The target is an archaeal toxin, or possibly one domain of it. The binder is a nanobody that sits on a surface made of loops, a short stretch of strand and nearby helices. All structures and binding effects here are computed, with no experimental measurement behind them.

Target sequence: MITWKNKPLIPDHNRNADGEMVELGLEIYQVIELLETGAEISRRKKGIIEKWCHRGQSIYIVAVEDYEDYWLIRHVGKIRATKDKLKIMRGEHHA

Starting nanobody: QVQLQESGGGLVQAGGSLRLSCAASGSIVSKSIATWYRQAPGKQREWVATMTKKGHTLYASSVEGRFTLSRDNAKNTVYLQMNSLKPEDTAVYYCNLLDGGDDYWGQGTQVTVSS

Co-folded model of the target and the binder:
């Protein structure tokens, strides 16, 4: 599985997204799983979709940008799953 | 039913060069997104390079400046020219062609770079 919403994911070399994936031990299919299961974060950055995925004590972050033929992976990251971050993911404290 | 065959792998000393080929049995290369991945034993599969449908090339940080993607639509073949090879380039290299919603994979070709 290398496509999400019928377009492939390509890491952005200029942002070192390919290096971030290696550091985190993530292959393309795993980034797709994060995008499919993650909570979308409304960051108001034009053209960018950001997903947060709670996994154990961590939140994985994936940011992608929509291009005509592909999704550009701008960033993959891992942060600590604090109470405030989990509330942001659920949208329970921003309504 | 389209089949892909990678070739051109082998044993080479550090600093050497190899050219990998990914030949398709059907006329799909000109309209596909072509991607090379590699996997070393015990490690995750790593993205190496992509050629978009429009012919734009994108490279992983670890290979930029050393590897060059190209294609020959008449021969239905994608090439990966690998120069200045390093021991950390040792891996099985896989070609993927994505034509719309259909993706095609080869069996892989072993590249071994000795110090």
């Amino acid at each position: 599985m290398i496509t999400w919403k019928n377009k492939p994911l390509i890491p952005d070399h200029n942002r070192n997204a390919d290096g971030e994936m290696v550091e985190l031990g993530l292959e393309i299919y795993q980034v797709i799983e994060l995008l499919e299961t993650g909570a979308e974060i409304s960051r108001r950055k034009k053209g960018i979709i950001e997903k947060w995925c709670h996994r154990g004590q961590s939140i994985y972050i994936v940011a992608v940008e929509d291009y005509e033929d592909y999704w550009l992976i701008r960033h993959v990251g891992k942060i600590r799953a604090t109470k405030d971050k989990l509330k942001i993911m659920r949208g329970e404290h921003h309504a | 039913q389209v089949q892909l065959q990678e070739s051109g792998g082998g044993l080479v000393q550090a600093g050497g060069s190899l050219r990998l080929s990914c030949a398709a049995s059907g006329s799909i290369v000109s309209k596909s997104i072509a991607t090379w991945y590699r996997q070393a034993p015990g490690k995750q599969r790593e993205w190496v390079a992509t050629m978009t449908k429009k012919g734009h090339t994108l490279y992983a940080s670890s290979v930029e400046g050393r590897f060059t993607l190209s294609r020959d639509n008449a021969k239905n073949t994608v090439y990966l020219q690998m120069n200045s090879l390093k021991p950390e380039d040792t891996a099985v290299y896989y070609c993927n062609l994505l034509d719309g919603g259909d993706d095609y994979w080869g069996q892989g070709t072993q590249v071994t770079v000795s110090s």

Residues are numbered sequentially along each chain, not by an antibody scheme. In the starting model, the nanobody's CDR1 and CDR2 loops face target Pro8, Ile10 and the Glu68–Tyr70 loop. CDR3 lies by target Thr3 and Pro8, while the framework reaches the target's Pro11, His13, Asp18 and Glu27. Every mutation is in the binder, and the starting design is the first lead.

## Round 1: Ile33Ser

Ile33, in CDR1, packs against target Pro8 and Asp69. Once Ile33Ser is in the sequence, predicted affinity is lower. The variant has no reliable docked position, possibly because a small hydroxyl side chain offers too little nonpolar surface. The lead stands.

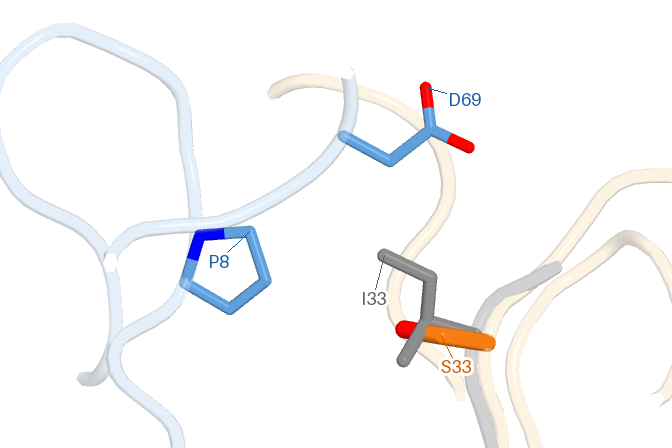
Ile33Ser laid onto the lead's pose near target Pro8 and Asp69, with the old side chain gray, the new one orange and target residues blue. In every panel, a dashed line is a polar contact in that particular model; the description keeps to bonds found in a majority of the models.

## Round 2: Leu58Tyr

Leu58, in CDR2, rests on target Ile10. Leu58Tyr probably leaves the binder holding the target less tightly. The model cannot place it with confidence, and the rigid ring may fit poorly where leucine sat. Leu58 stays.

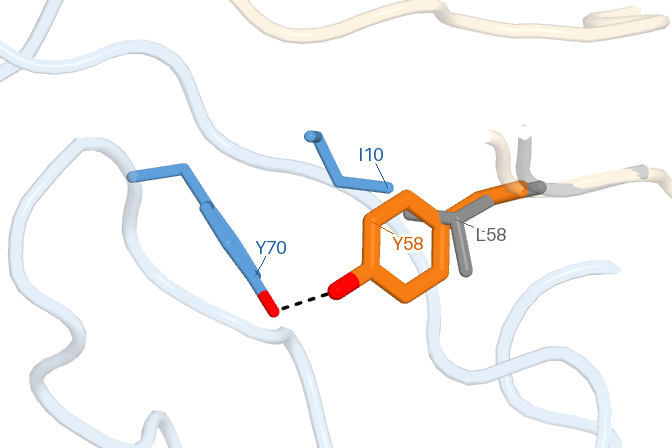
Leu58Tyr beside target Ile10 and Tyr70.

## Round 3: Lys53Gln

Lys53, in CDR2, lies against target Asp69. The entry for Lys53Gln reads: probably a worse binder. No dependable pose emerges. Removing a positive charge beside an acidic loop is a plausible cause, and lysine is kept.

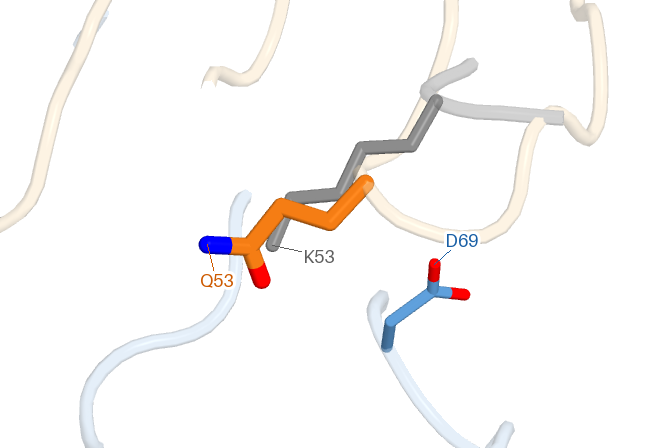
Lys53Gln beside target Asp69.

## Round 4: Lys54Arg

Lys54, also in CDR2, forms a salt bridge with target Glu68. With Lys54Arg, the predicted outcome is a decline in binding. Placement becomes uncertain even though the charge is preserved, and the contacts do not say why. The mutation is dropped.

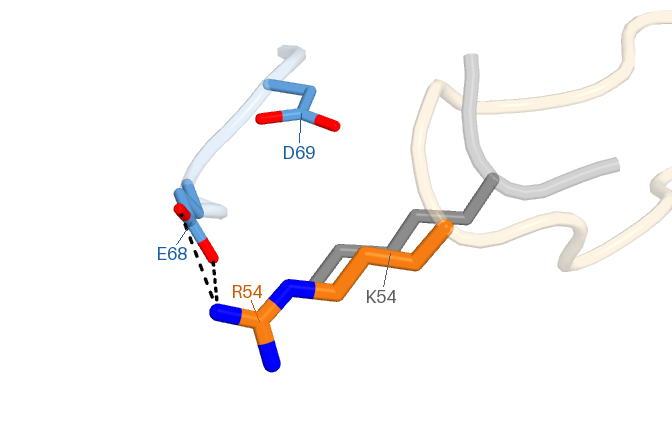
Lys54Arg near target Glu68 and Asp69.

## Round 5: Thr50Leu

Thr50, in CDR2, touches target Ile10. Once Thr50Leu is in place, predicted affinity is much higher. Leucine reaches target Pro8, Ile10 and Tyr70 together, so it likely fills a hydrophobic patch that threonine only partly covers.

Elsewhere, binder Tyr37 gains packing on target Ile2, while binder Thr52 and the Lys53 backbone engage target Asp69. The framework gives up its salt bridge to target Glu27 and its contacts with target Asp18. This variant becomes the current lead.

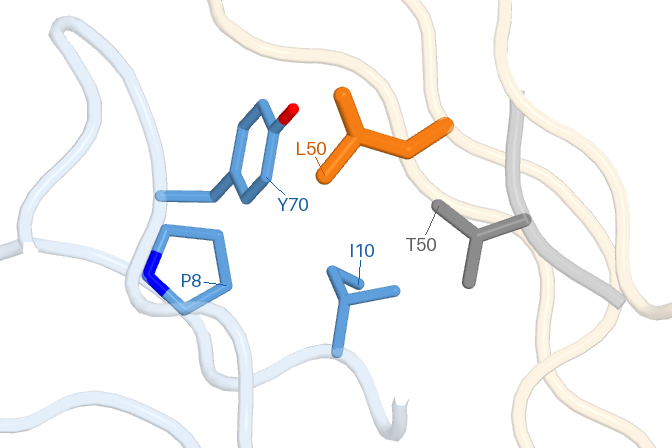
Thr50Leu among target Pro8, Ile10 and Tyr70.

## Round 6: Ile33His, Leu50Ala, Leu58Ile

In the current lead, Ile33 meets target Pro8 and Asp69, Leu50 covers the hydrophobic patch, and Leu58 now rests on target Tyr70. Together, Ile33His, Leu50Ala and Leu58Ile probably leave the binder much more weakly attached. No convincing complex forms. Lost packing at position 50 is a suspect, but the three effects cannot be separated. None is kept.

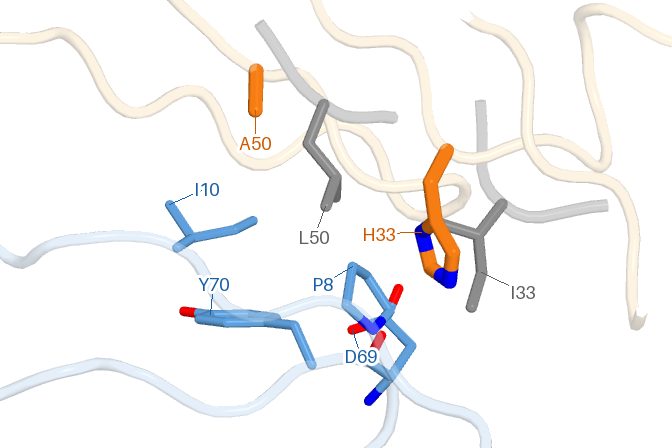
Ile33His and Leu50Ala near target Pro8, Ile10, Asp69 and Tyr70.

## Round 7: Thr52Arg

Thr52, in CDR2, packs against target Asp69. Thr52Arg is noted as probably a worse binder. Arginine forms salt bridges with target Glu68 and Asp69 and touches target Tyr70, but binder Lys53 loses its own bridge to Asp69. The long side chain may displace a useful interaction in making new ones. Threonine stays.

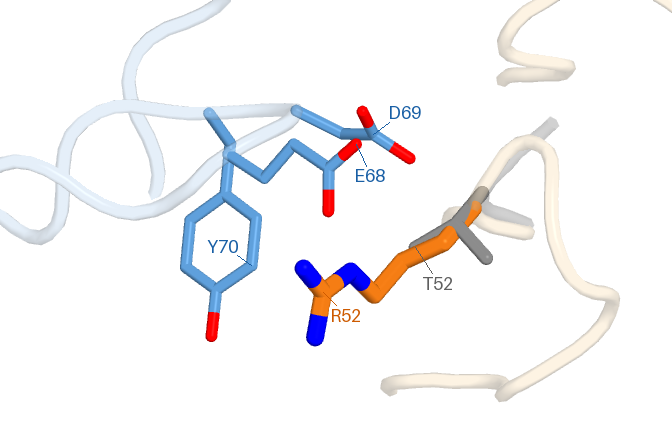
Thr52Arg with target Glu68, Asp69 and Tyr70.

## Round 8: Thr52Tyr

Thr52, still against target Asp69, is changed to tyrosine. The predicted outcome is a steep decline in binding. The variant finds no settled pose, which suggests too little room for a ring beside this loop. The current lead is unchanged.

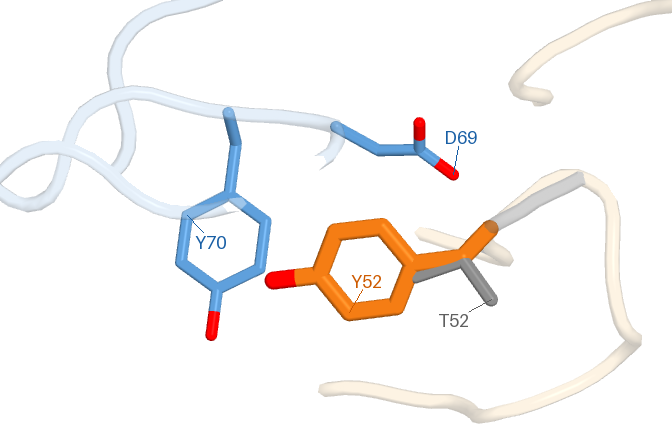
Thr52Tyr laid onto the lead's pose near target Asp69 and Tyr70.

## Round 9: Leu98Ile, Gly101Arg, Asp103Asn

In CDR3, Leu98 packs on target Thr3, Gly101 grazes target Asn6, and Asp103 has no consistent partner. Once Leu98Ile, Gly101Arg and Asp103Asn are in the sequence, predicted affinity is higher. The new contacts are faint: Ile98 with target Thr3, Asn6 and Pro8, Arg101 with Asn6, and Asn103 with Thr3. They do not explain the gain or single out one mutation. All three enter the current lead.

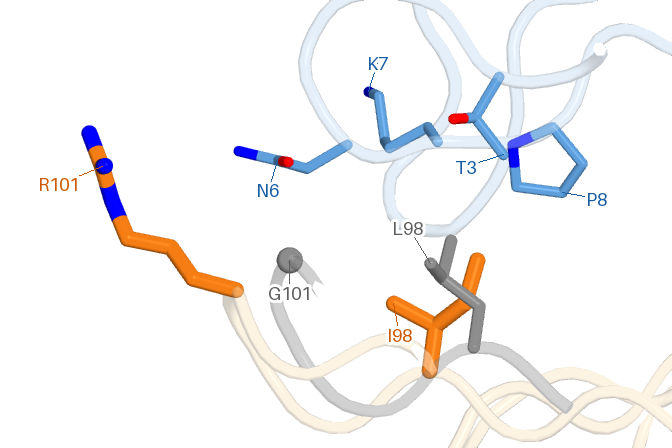
Leu98Ile and Gly101Arg near target Thr3, Asn6, Lys7 and Pro8.

## Round 10: Leu50Tyr

Leu50 sits against target Pro8, Ile10 and Tyr70. Leu50Tyr probably loosens the binder's hold considerably. The docking is no longer trustworthy. A space that suits leucine better than threonine may still be too tight for tyrosine, so Leu50 remains.

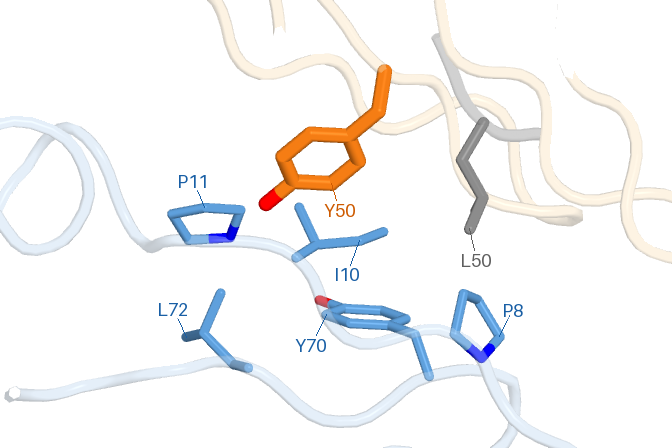
Leu50Tyr near target Pro8, Ile10, Pro11, Tyr70 and Leu72.

## Round 11: Arg101Lys

Arg101 only brushes target Asn6. The entry for Arg101Lys reads: probably neutral for binding. Lysine makes the same light contact, suggesting that arginine's particular head group matters little here. The current lead keeps Arg101.

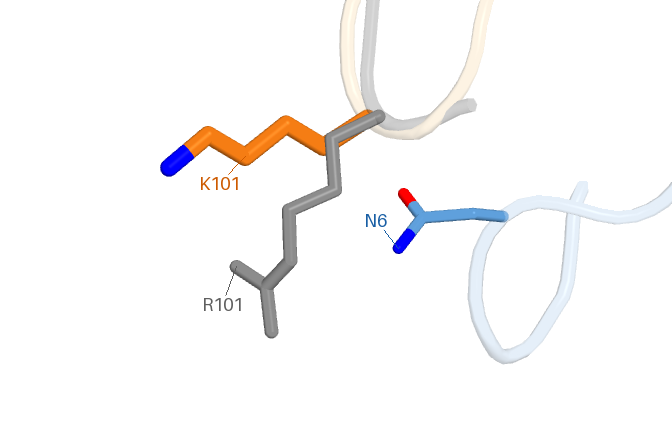
Arg101Lys beside target Asn6.

## Round 12: Leu58Gly

Leu58 leans on target Tyr70. With Leu58Gly, the predicted outcome is a large decline in binding. No pose is well supported. Glycine removes the packing surface and may loosen the backbone, and together with round 2 this points to a need for a medium-sized side chain. Leucine is retained.

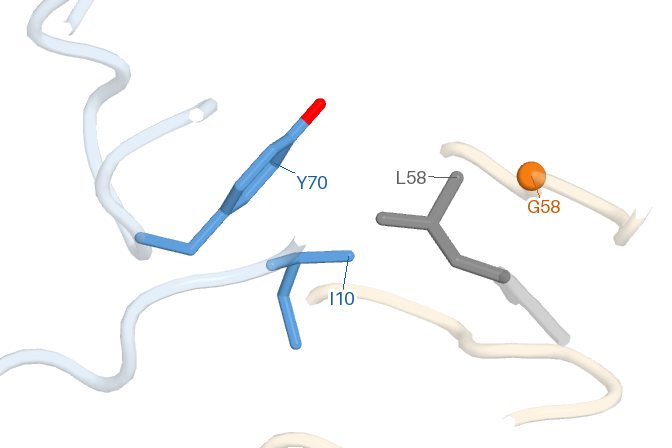
Leu58Gly near target Ile10 and Tyr70.

## Round 13: Thr35Gln

Thr35, in CDR1, makes only glancing contact with target Pro8. Once Thr35Gln is in the sequence, predicted affinity is far lower. The binder cannot be positioned reliably, perhaps because a polar amide is poorly accommodated beside the hydrophobic patch. The mutation is set aside.

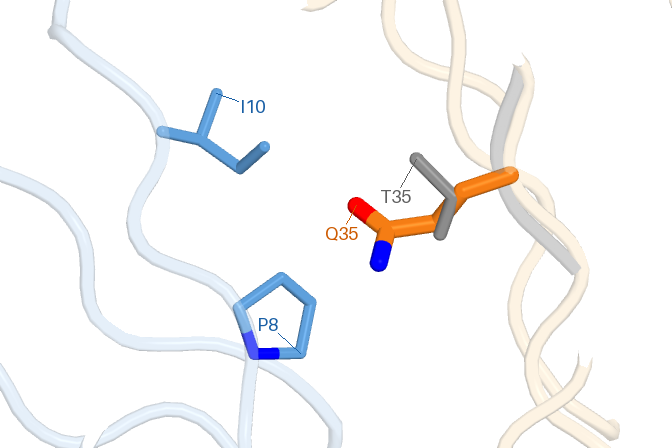
Thr35Gln laid onto the lead's pose near target Pro8 and Ile10.

## Round 14: Thr52Ile, Leu58Lys, Arg101Gln

Thr52 now contacts target Asp69 and Tyr70, Leu58 rests on Tyr70, and Arg101 skims target Asn6. Thr52Ile, Leu58Lys and Arg101Gln together probably weaken binding. Each new residue keeps its predecessor's partners, but binder Leu50 loses target Pro8. That may account for the drop, though no single mutation can be blamed. The current lead stands.

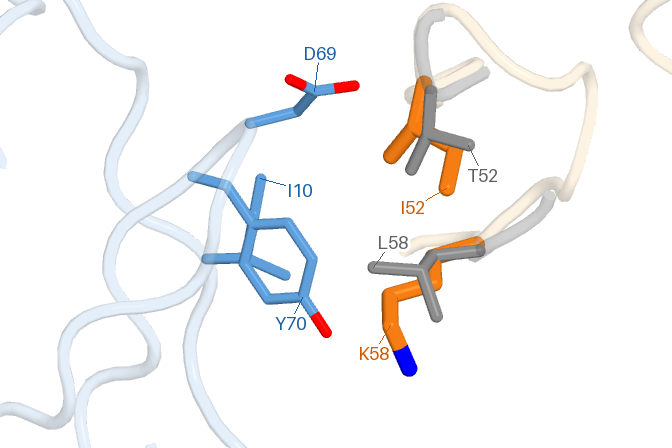
Thr52Ile and Leu58Lys near target Ile10, Asp69 and Tyr70.

## Round 15: Ile33Val

Ile33 packs against target Pro8 and Asp69. Ile33Val is noted as probably a better binder. Valine keeps only the Asp69 contact, but binder Arg45 now packs on target Ile2, and Ile98 and the Gly100 backbone engage target Asn6. Trimming one carbon may let the nanobody settle closer while preserving the nonpolar character that serine lacks. This becomes the current lead.

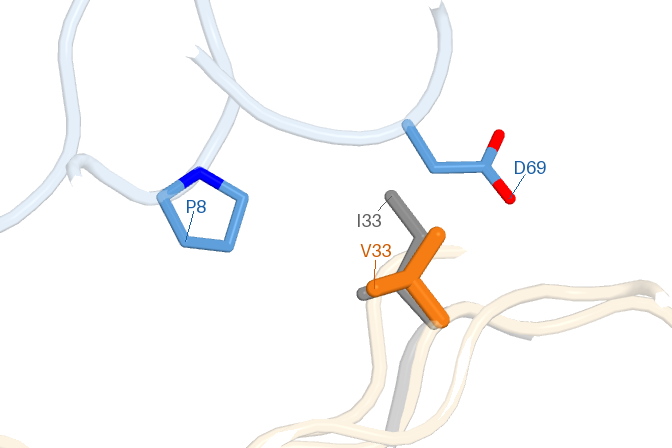
Ile33Val near target Pro8 and Asp69.

## Round 16: Ile98Gln

Ile98 now packs on target Asn6 and Pro8. With Ile98Gln, the predicted outcome is a sharp decline in binding. The model yields no credible pose, consistent with a need for a hydrophobic side chain against the proline ring. Ile98 stays.

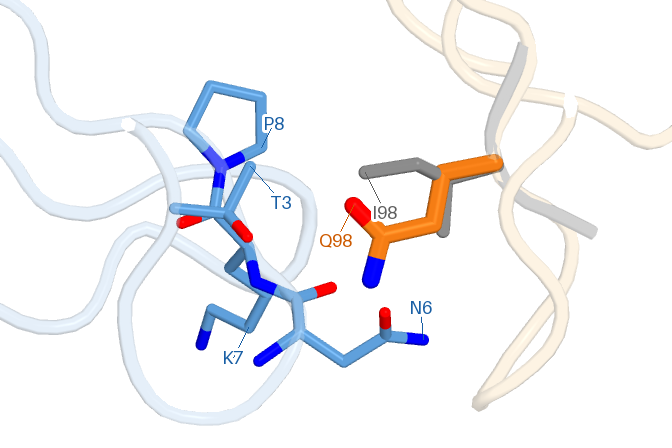
Ile98Gln laid onto the lead's pose near target Thr3, Asn6, Lys7 and Pro8.

## Round 17: Thr52Met

Thr52 touches target Asp69 and Tyr70. Once Thr52Met is in place, predicted affinity is much lower. Methionine keeps Asp69 but loses Tyr70. Binder Lys54 gains a salt bridge to target Glu68, yet the contacts with target Ile2 and Asn6 won in round 15 disappear. The longer side chain may shift the whole nanobody, so threonine is kept.

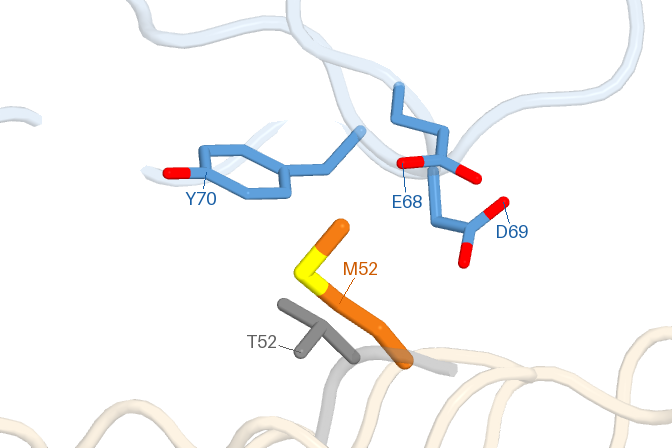
Thr52Met with target Glu68, Asp69 and Tyr70.

## Round 18: Thr35Leu

Thr35 lies just within reach of target Pro8. Thr35Leu probably leaves the binder holding the target about as tightly. Leucine packs on Pro8, but binder Leu50 loses that contact, Arg45 loses target Ile2 and Ile98 loses target Asn6. The gain and losses seem to cancel, and the current lead is unchanged.

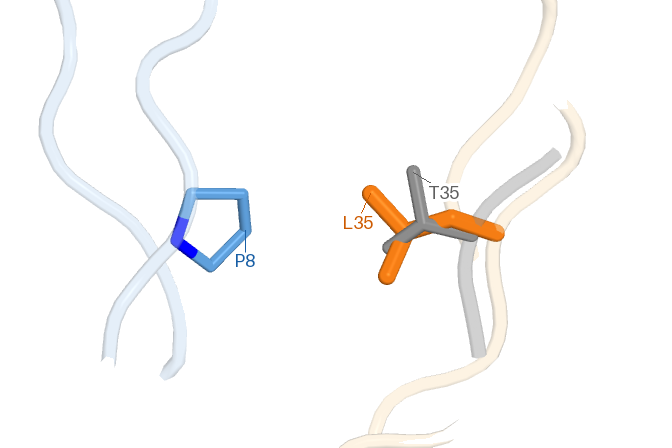
Thr35Leu beside target Pro8.

## What the target wants

The best design is the lead from round 15, carrying Ile33Val, Thr50Leu, Leu98Ile, Gly101Arg and Asp103Asn. It has a confidently modelled interface and is predicted to bind far better than the start.

Final sequence: QVQLQESGGGLVQAGGSLRLSCAASGSIVSKSVATWYRQAPGKQREWVALMTKKGHTLYASSVEGRFTLSRDNAKNTVYLQMNSLKPEDTAVYYCNLIDGRDNYWGQGTQVTVSS

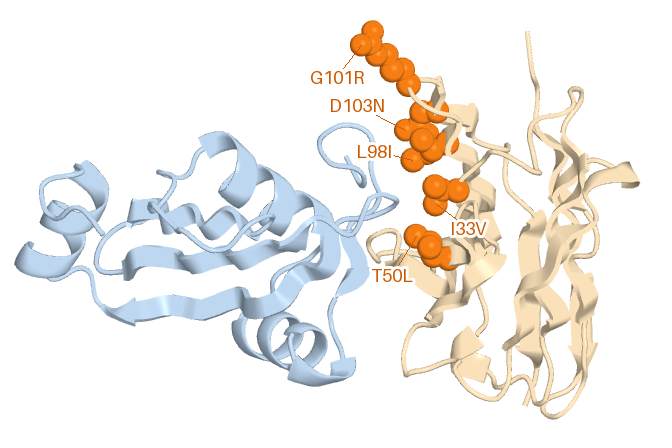
The final complex, with the target pale blue, the binder pale orange and side chains that differ from the start as orange spheres.

The predictions favor medium-sized aliphatic side chains over the target's Pro8, Ile10 and Tyr70. Binder Leu50 spans all three and gives the largest predicted gain, flanked by Leu58 and Ile98. The framework extends this packing, with Trp47 on target Ile10 and Pro11, and Tyr37, Arg45 and Trp105 on target Ile2.

At target Asp69, they favor compact residues, Val33 and Thr52, alongside the positive charge of Lys53, with lysine also preferred to arginine at 54. Target Asn6 takes hydrogen bonds from binder Asn103 and the backbones of residues 100 and 101, and either arginine or lysine serves at 101.

The predictions argue against tyrosine at binder positions 50, 52 and 58, long side chains at 52, and glycine at 58. They also disfavor serine at 33 and glutamine at 35, 53 or 98. Extra salt bridges to the acidic loop do not improve predicted binding when they come at the cost of neighbouring contacts.